The starting design is a 94-residue minibinder directed at a bacterial type II toxin-antitoxin system toxin of the RelE/ParE family. Every structure here is computed, and every binding outcome is inferred from those structures without measurement.

Target sequence: MKYQVILSKAIRRHLNRLPGNVRNIARQQIISLSEQPRPGNAKELEGHPEHYRMWIMGKFRLVWYISEDEQSVDILYVGPKSPELYAYLGLSRTESDSR

Starting design: EESFREQFLRIALKFFEAFNQYQQQGQQGQQQFQQQIQQLLDELDQINRRILRRGAYNYDKRYDAYRYLLRRALNRSQQEIDELSDELFDLMLQ

Here is the predicted structure of the unmutated complex.
């Protein structure tokens, strides 16, 4: 792997509660981040370098942080779109679609 | 210079892609999925042959784990395959 993917126990639990097809797509995307942590469908969070998000099936989000020094991808969130996502992650809010 | 870890990763990514296609196609995708799994088992055997060539009696426990999971994906319901996908996902993250 070019990057080590890091999943906390909490994120693993959230992943396992996703609907089955969403879960499998999320698994594929998470593993793919180990090879390319900035895929074309990812968007960097405004105001937060190296923090990225993507949509999964239109209603779910995957959020991660990239450490080039550690060569790691830290999965920060997987689940439905949430207006409190930035607060949950400990990030200051931007004009993102947190509503 | 692809490492063996990268070769196993490619097997896992192809499995997830094949299963995603199967989930979207429903019953119509079952035969294609079975064929894709058989092709992945062949690729897995090629990886194992390369491991054995690098040293007599080399063993990689990932080969056994992947082979077991891929063989169990044959002739299973999508729900059963999803459970196997979780096991494969866990192997890839270790």
């Amino acid at each position: 792997m070019k990057y080590q993917v890091i999943l906390s126990k909490a994120i693993r639990r959230h992943l396992n509660r996703l609907p089955g097809n969403v879960r499998n797509i999320a698994r594929q995307q998470i593993i793919s981040l180990s090879e390319q942590p900035r895929p074309g469908n990812a968007k960097e969070l405004e105001g937060h370098p190296e923090h990225y998000r993507m949509w999964i099936m239109g209603k779910f989000r995957l959020v991660w942080y990239i450490s080039e020094d550690e060569q790691s991808v830290d999965i920060l969130y997987v689940g439905p779109k949430s207006p409190e996502l930035y607060a949950y992650l400990g990030l200051s809010r931007t004009e993102s679609d947190s509503r | 210079e692809e490492s063996f870890r990268e070769q196993f990763l490619r097997i896992a990514l192809k499995f997830f892609e094949a299963f995603n296609q199967y989930q979207q196609q429903g019953q119509q995708g079952q035969q294609q999925f079975q064929q894709q799994i058989q092709q992945l088992l062949d690729e897995l055997d090629q990886i194992n042959r390369r491991i054995l060539r690098r040293g007599a009696y080399n063993y990689d426990k990932r080969y056994d784990a992947y082979r077991y999971l891929l063989r169990r994906a044959l002739n299973r319901s999508q729900q059963e395959i999803d459970e196997l996908s979780d096991e494969l996902f866990d192997l890839m993250l270790q």

The binder rests on the target through helices 1 and 4. On helix 1, Leu13 and Phe16 cover target Ile31, while Asn20 and Gln23 hydrogen-bond to target Asn24. On helix 4, Phe89 sits among target Leu7, Leu15, Arg27, Ile30 and Ile31, and Asp82, Asp86 and Asp90 form salt bridges with target arginines. Below, mutated residues belong to the binder, and the incumbent is the best design so far.

## Step 1

For p.Leu9Phe/p.Asn20Ala/p.Phe89Tyr, predicted binding deteriorates sharply. Originally, Leu9 lies against target Glu35, Asn20 hydrogen-bonds to target Asn24 and Gln28, and Phe89 occupies a largely nonpolar patch. A tyrosine hydroxyl may be costly to bury there, but the variant cannot be placed reliably and no mutation is isolated.

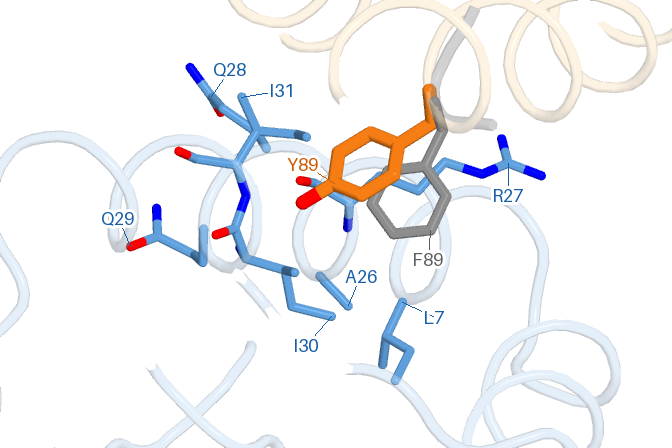
The p.Phe89Tyr variant is overlaid on the earlier pose, with the old side chain gray, the new one orange, and target residues including Leu7, Arg27 and Ile31 blue. Dashes in these pictures mark polar contacts in a single prediction; some don't hold up in repeat predictions, and the text doesn't count them.

## Step 2

The p.Asp86Ile change decreases predicted affinity. Asp86 forms a salt bridge with target Arg27, whereas the isoleucine variant has no dependable pose. A branched hydrocarbon probably suits this polar spot poorly.

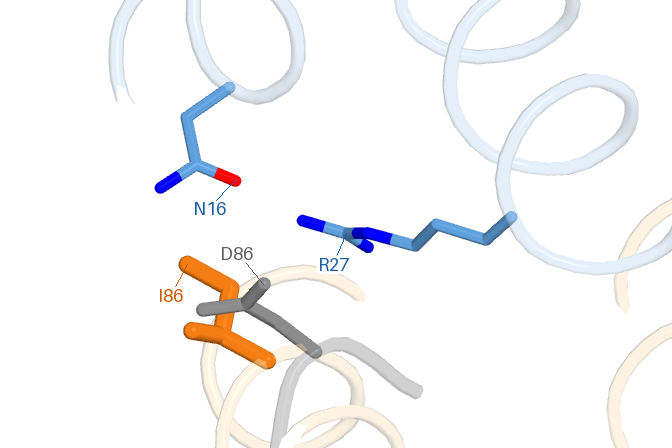
The p.Asp86Ile mutation is shown with target Asn16 and Arg27.

## Step 3

The modelled effect of p.Leu9Ala/p.Phe89Glu/p.Asp90Ser is strongly detrimental, and the binder's position becomes uncertain. The mutations shorten the side chain against target Glu35, put a charge where Phe89 meets hydrophobic residues, and remove the acid paired with target Arg12. Burying glutamate is a plausible cause.

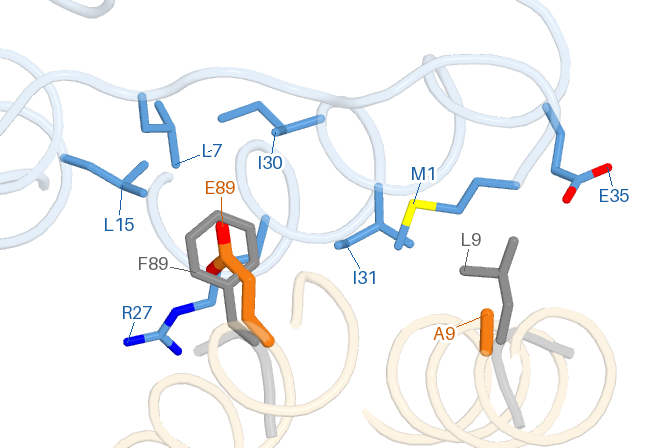
The p.Phe89Glu and p.Leu9Ala mutations are overlaid on the earlier pose, with target Leu7, Ile31 and Glu35.

## Step 4

With p.Glu17Leu/p.Phe89Leu/p.Leu93Phe, computed binding falls steeply and no convincing pose remains. Glu17 only grazes target Gln28, but Phe89 and Leu93 share a hydrophobic surface around target Leu7. Shrinking one while enlarging the other may spoil the fit despite preserving nonpolar character.

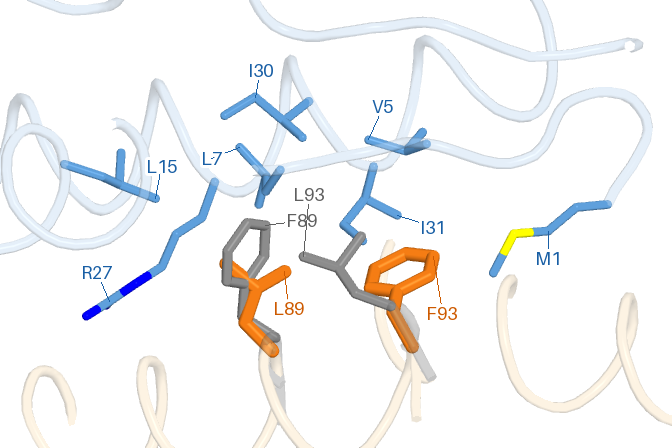
The p.Phe89Leu and p.Leu93Phe mutations are superposed on the earlier pose, with target Val5, Leu7 and Ile31.

## Step 5

Within the binder, p.Asp82Asn lowers expected affinity and leaves the pose unresolved. Asp82 forms salt bridges with target Arg23 and Arg27. Asparagine has nearly the same shape but is neutral, suggesting that negative charge matters here.

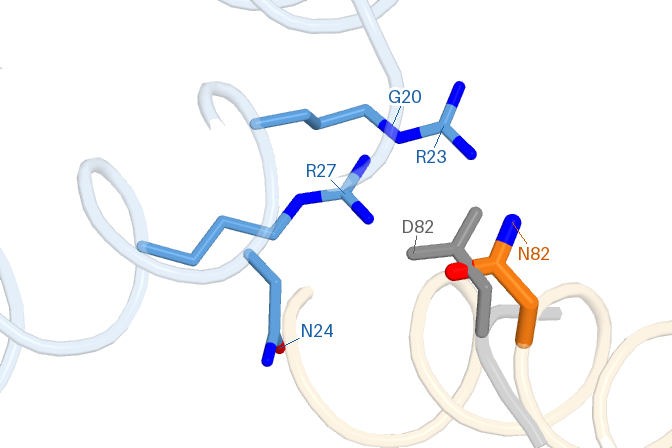
The p.Asp82Asn mutation appears beside target Arg23, Asn24 and Arg27.

## Step 6

The predicted effect of p.Asp86Glu is roughly neutral. The longer side chain still leans on target Arg27 but exchanges that salt bridge for a hydrogen bond to target Asn16. Binder Asp82 also loses a backbone hydrogen bond with Arg27. The salt bridge from position 86 appears replaceable, and the starting design remains the incumbent.

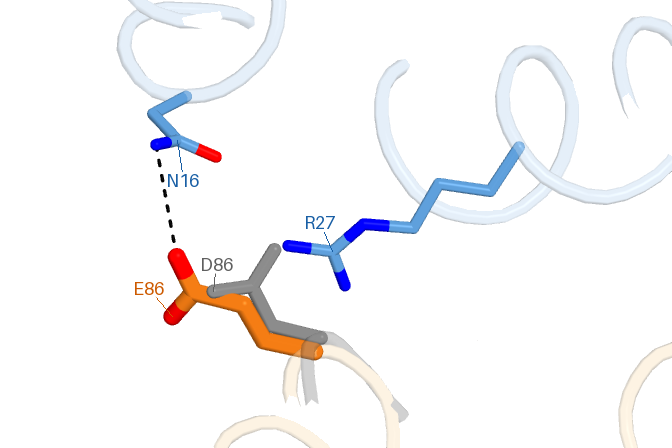
The p.Asp86Glu mutation is drawn with target Asn16 and Arg27.

## Step 7

For p.Arg5Ile/p.Asp82Phe/p.Asp90Glu, modelled binding deteriorates, with no trustworthy pose. Arg5 originally touches target Met1, and Asp90 pairs with target Arg12. Phenylalanine at 82 cannot neutralize target Arg23 and Arg27, a likely contributor given step 5.

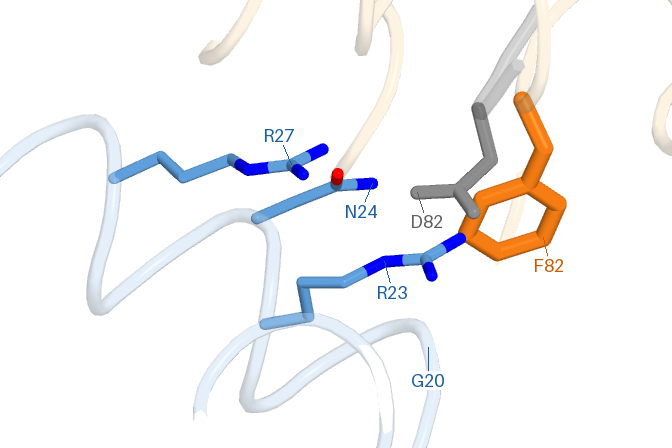
The p.Asp82Phe mutation is shown near target Arg23, Asn24 and Arg27.

## Step 8

The p.Asn20Ala/p.Asp86His/p.Asp90Ser change greatly decreases predicted affinity. It removes the amide bonded to target Asn24 and Gln28, along with the acids facing target Arg27 and Arg12. Losing both charges may be too much, although the uncertain pose leaves the cause open.

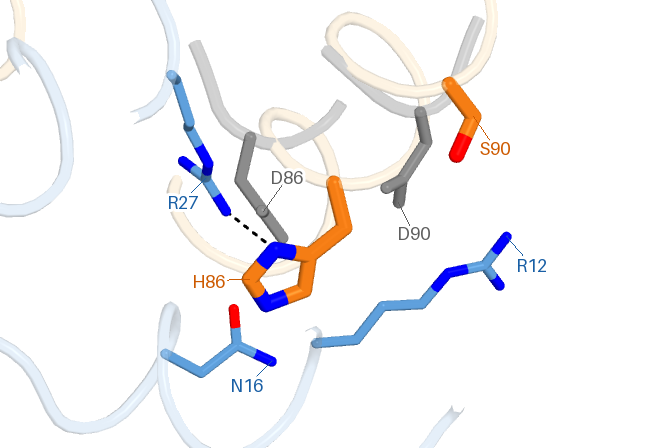
The p.Asp86His and p.Asp90Ser mutations appear with target Arg12, Asn16 and Arg27.

## Step 9

The computed effect of p.Leu13Gln/p.Phe19Val/p.Ser85Thr is detrimental. In the incumbent, Leu13 rests on target Ile31, Phe19 rests on target Asn24, and Ser85 skims target Asn24 and Arg27. The variant has no reliable pose, and these contacts do not explain the loss.

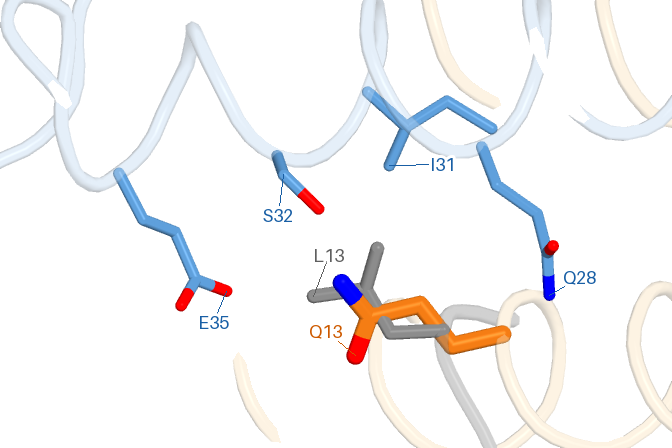
The p.Leu13Gln mutation is drawn with target Gln28, Ile31 and Ser32.

## Step 10

With p.Phe16Thr/p.Gln23Thr/p.Asp82Gln, predicted binding deteriorates severely and the placement is unclear. Threonine is too small to reproduce Phe16's coverage of target Arg27, Gln28 and Ile31, and may not reach target Asn24 as Gln23 does. Position 82 also loses its charge, so several causes are plausible.

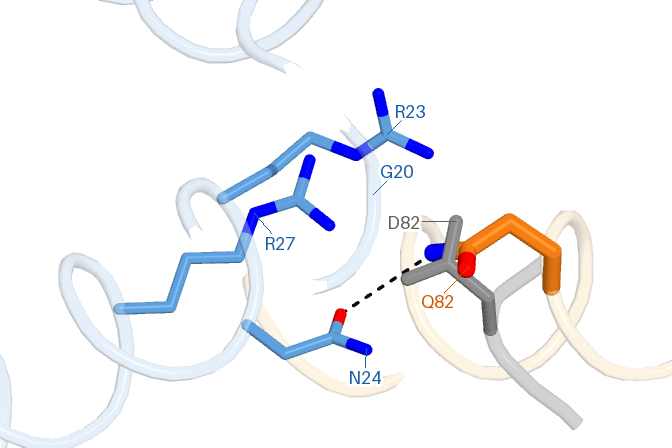
The p.Asp82Gln mutation is shown with target Arg23, Asn24 and Arg27.

## Step 11

The p.Glu6Asp/p.Leu13Arg/p.Leu93Ala change sharply reduces expected affinity, yielding no credible pose. Position 6 stays acidic near target Glu35, a positive charge replaces the leucine on target Ile31, and alanine truncates the side chain covering target Val5 and Leu7. Lost hydrophobic contact may be responsible.

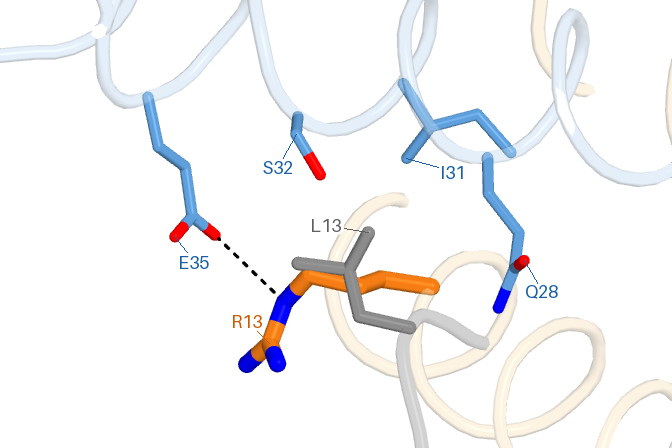
The p.Leu13Arg mutation appears beside target Ile31, Ser32 and Glu35.

## Step 12

The predicted effect of p.Phe19Val is strongly favorable. Valine keeps the contact with target Asn24, and hydrogen bonds appear elsewhere: binder Glu17 to target Gln28, binder Asn20 to the backbone of target Ile25, and binder Ser85 to target Asn24. The smaller side chain probably lets the helices settle more closely, a benefit not seen in the combination of step 9. This variant becomes the incumbent.

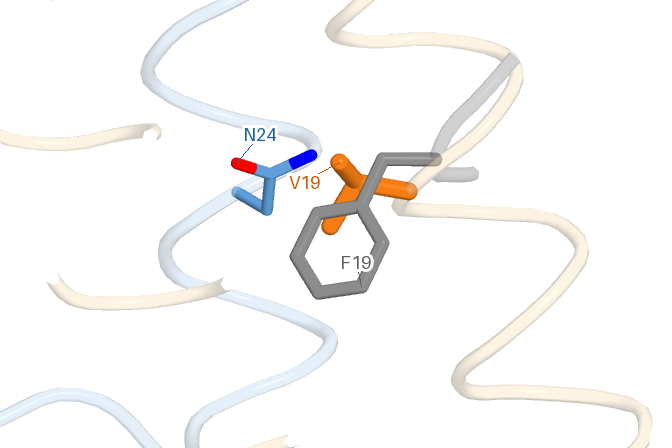
The p.Phe19Val mutation is shown against target Asn24.

## Step 13

For p.Asn20Gln/p.Ser85Asn/p.Asp90Glu, computed binding drops steeply, with no secure pose. The original residues make polar contacts with target Asn24, Ile25, Gln28 and Arg12. Each replacement is longer and may crowd the interface or misplace its polar group.

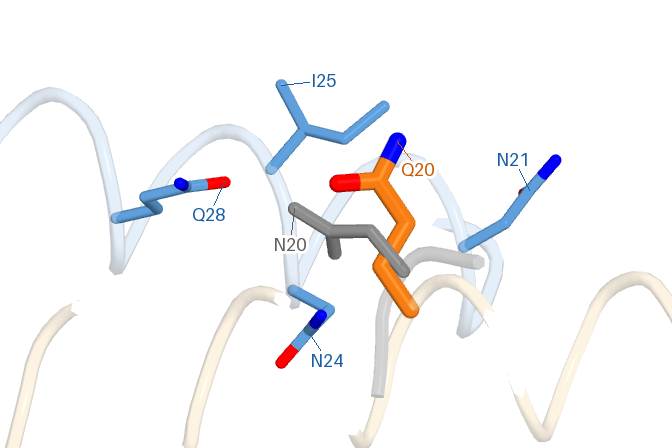
The p.Asn20Gln mutation is drawn with target Asn24, Ile25 and Gln28.

## Step 14

The p.Leu13Met/p.Gln23Ile/p.Phe89Lys change greatly weakens predicted affinity and leaves the pose in doubt. Leu13 and Gln23 lie on target Ile31 and Asn21, respectively. The likeliest liability is lysine at 89, which brings positive charge into a hydrophobic patch bordered by target Arg12 and Arg27.

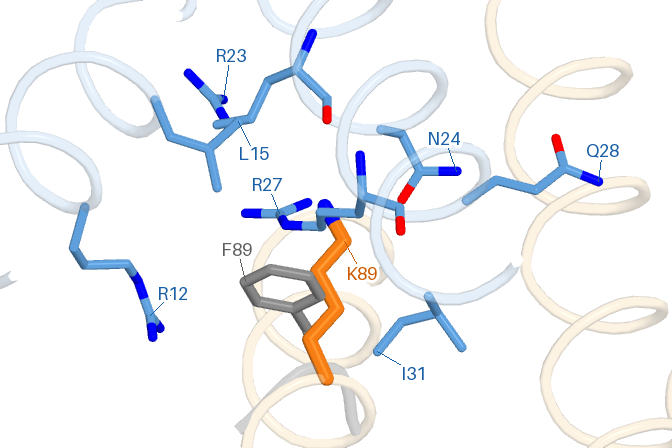
The p.Phe89Lys variant is overlaid on the earlier pose, with target Arg12, Leu15, Arg27 and Ile31.

## Step 15

The modelled effect of p.Arg5Leu/p.Glu6Gln/p.Asp86Ser is favorable. Two like-charge pairings disappear, binder Arg5 with target Lys2 and binder Glu6 with target Glu35. Serine gives up Asp86's salt bridges to target Arg12 and Arg27, and all three new residues touch the target only lightly. Relief of repulsion may outweigh the lost bridges, though no mutation is isolated. All three enter the incumbent.

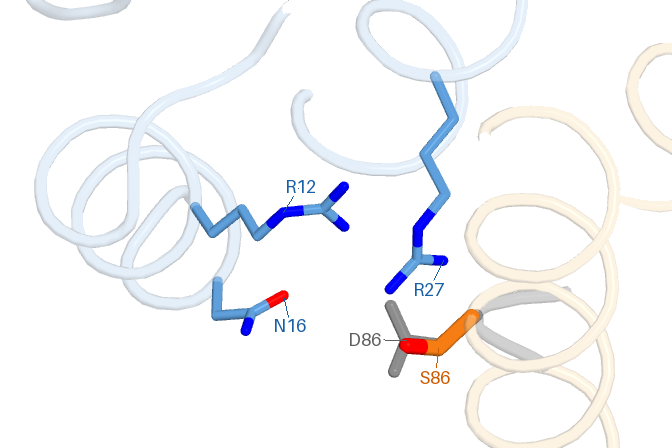
The p.Asp86Ser mutation appears with target Arg12, Asn16 and Arg27.

## Step 16

With p.Phe16Trp/p.Met92Arg/p.Leu93Val, predicted binding deteriorates drastically and no reliable placement emerges. All three original residues contact target Ile31. A larger ring, a new charge and a shorter branched side chain could each disturb that shared packing.

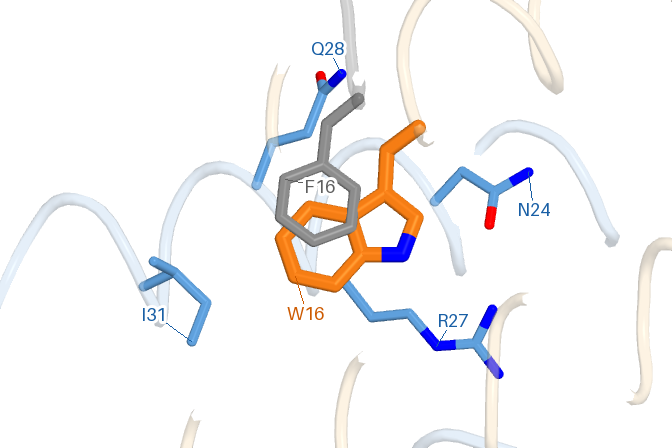
The p.Phe16Trp mutation is shown with target Arg27, Gln28 and Ile31.

## Step 17

The p.Leu13Gln/p.Asn20Ala/p.Asp82Glu change increases predicted affinity. Gln13 keeps leucine's contact with target Ile31 and adds hydrogen bonds with target Ser32 and, through the backbone, Gln28. Ala20 gives up asparagine's hydrogen bonds but nestles against target Asn21 and Ile25. Glu82 retains the salt bridges to target Arg23 and Arg27 and also bonds to target Asn24.

The three mutations join the incumbent, and none can be credited alone. Both p.Leu13Gln and p.Asn20Ala occur in earlier unfavorable combinations, so their value may depend on the surrounding residues.

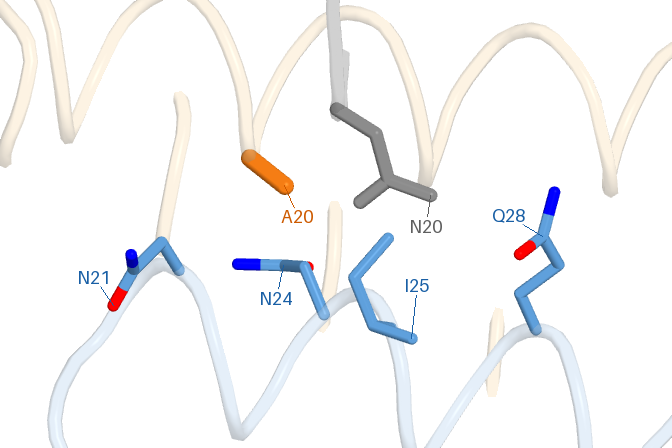
The p.Asn20Ala mutation is drawn with target Asn21, Asn24 and Ile25.

## Step 18

The computed effect of p.Leu5Arg/p.Val19Phe/p.Ala20Asp is severely detrimental, and the pose becomes uncertain. Arginine returns to the site by target Met1 and Lys2, phenylalanine restores bulk against target Asn24, and aspartate puts a charge beside target Ile25. Step 12 suggests that the ring contributes to the loss.

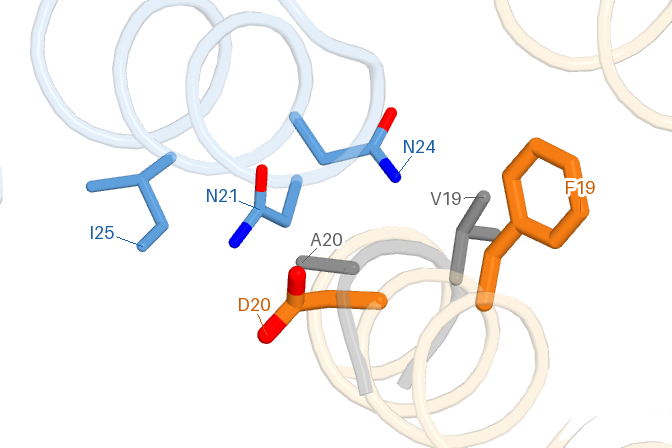
The p.Ala20Asp and p.Val19Phe mutations appear with target Asn21, Asn24 and Ile25.

## Step 19

For p.Gln6Ala/p.Leu9Ile/p.Phe89Trp, predicted binding holds about steady. Trp89 contacts the same target residues as phenylalanine, Ala6 still grazes target Glu35, and Ile9 keeps Glu35 but loses target Ile31. Binder Ser86 gains a hydrogen bond to target Arg27, while binder Asp90 loses its salt bridge and Leu93 its contact with target Val5. The patch seems to accommodate a larger aromatic ring, but the incumbent is retained.

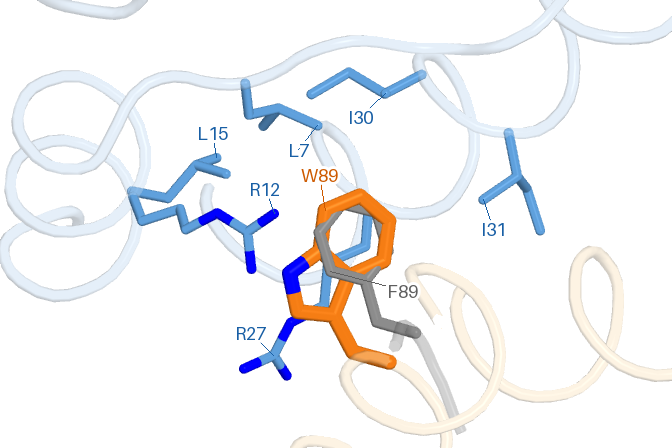
The p.Phe89Trp mutation is shown among target Leu7, Leu15, Ile30 and Ile31.

## The resulting design

The best design overall comes from step 17 and carries p.Arg5Leu/p.Glu6Gln/p.Leu13Gln/p.Phe19Val/p.Asn20Ala/p.Asp82Glu/p.Asp86Ser. It has a confidently modelled interface and is predicted to bind far better than the starting design.

Final sequence: EESFLQQFLRIAQKFFEAVAQYQQQGQQGQQQFQQQIQQLLDELDQINRRILRRGAYNYDKRYDAYRYLLRRALNRSQQEIEELSSELFDLMLQ

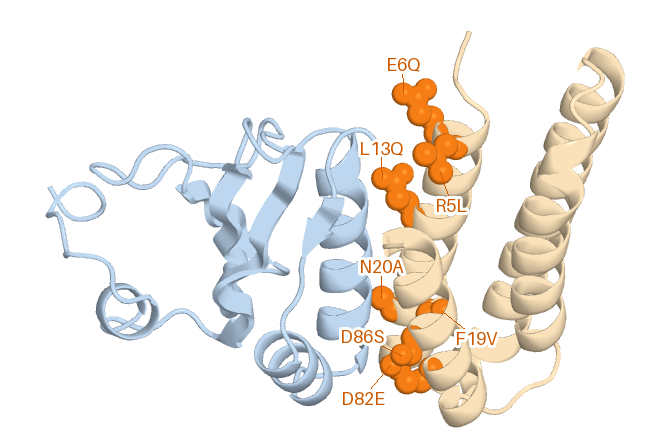
The whole final complex shows the target in pale blue and the binder in pale orange, with side chains that differ from the start as orange spheres.

## What the target wants

The predictions favor a hydrophobic center on target Leu7, Leu15, Ile30 and Ile31, filled by phenylalanine or tryptophan at binder position 89 and flanked by Phe16 and Leu93. Variants with tyrosine, leucine or a charge at 89 all fare much worse, though always alongside other mutations.

They also favor an acid at binder position 82 facing target Arg23 and Arg27. Asp90 pairs with target Arg12, but its contribution is never isolated. Position 86 accepts glutamate or, in combination, serine, whereas isoleucine is best avoided.

Along helix 1, the clearest predicted gain comes from valine in place of phenylalanine at 19, against target Asn24. Alanine at 20 and glutamine at 13, which offers hydrogen bonds beside target Ile31, fit well in the final combination. Neutral residues at binder positions 5 and 6 appear preferable to charges that repel target Lys2 and Glu35.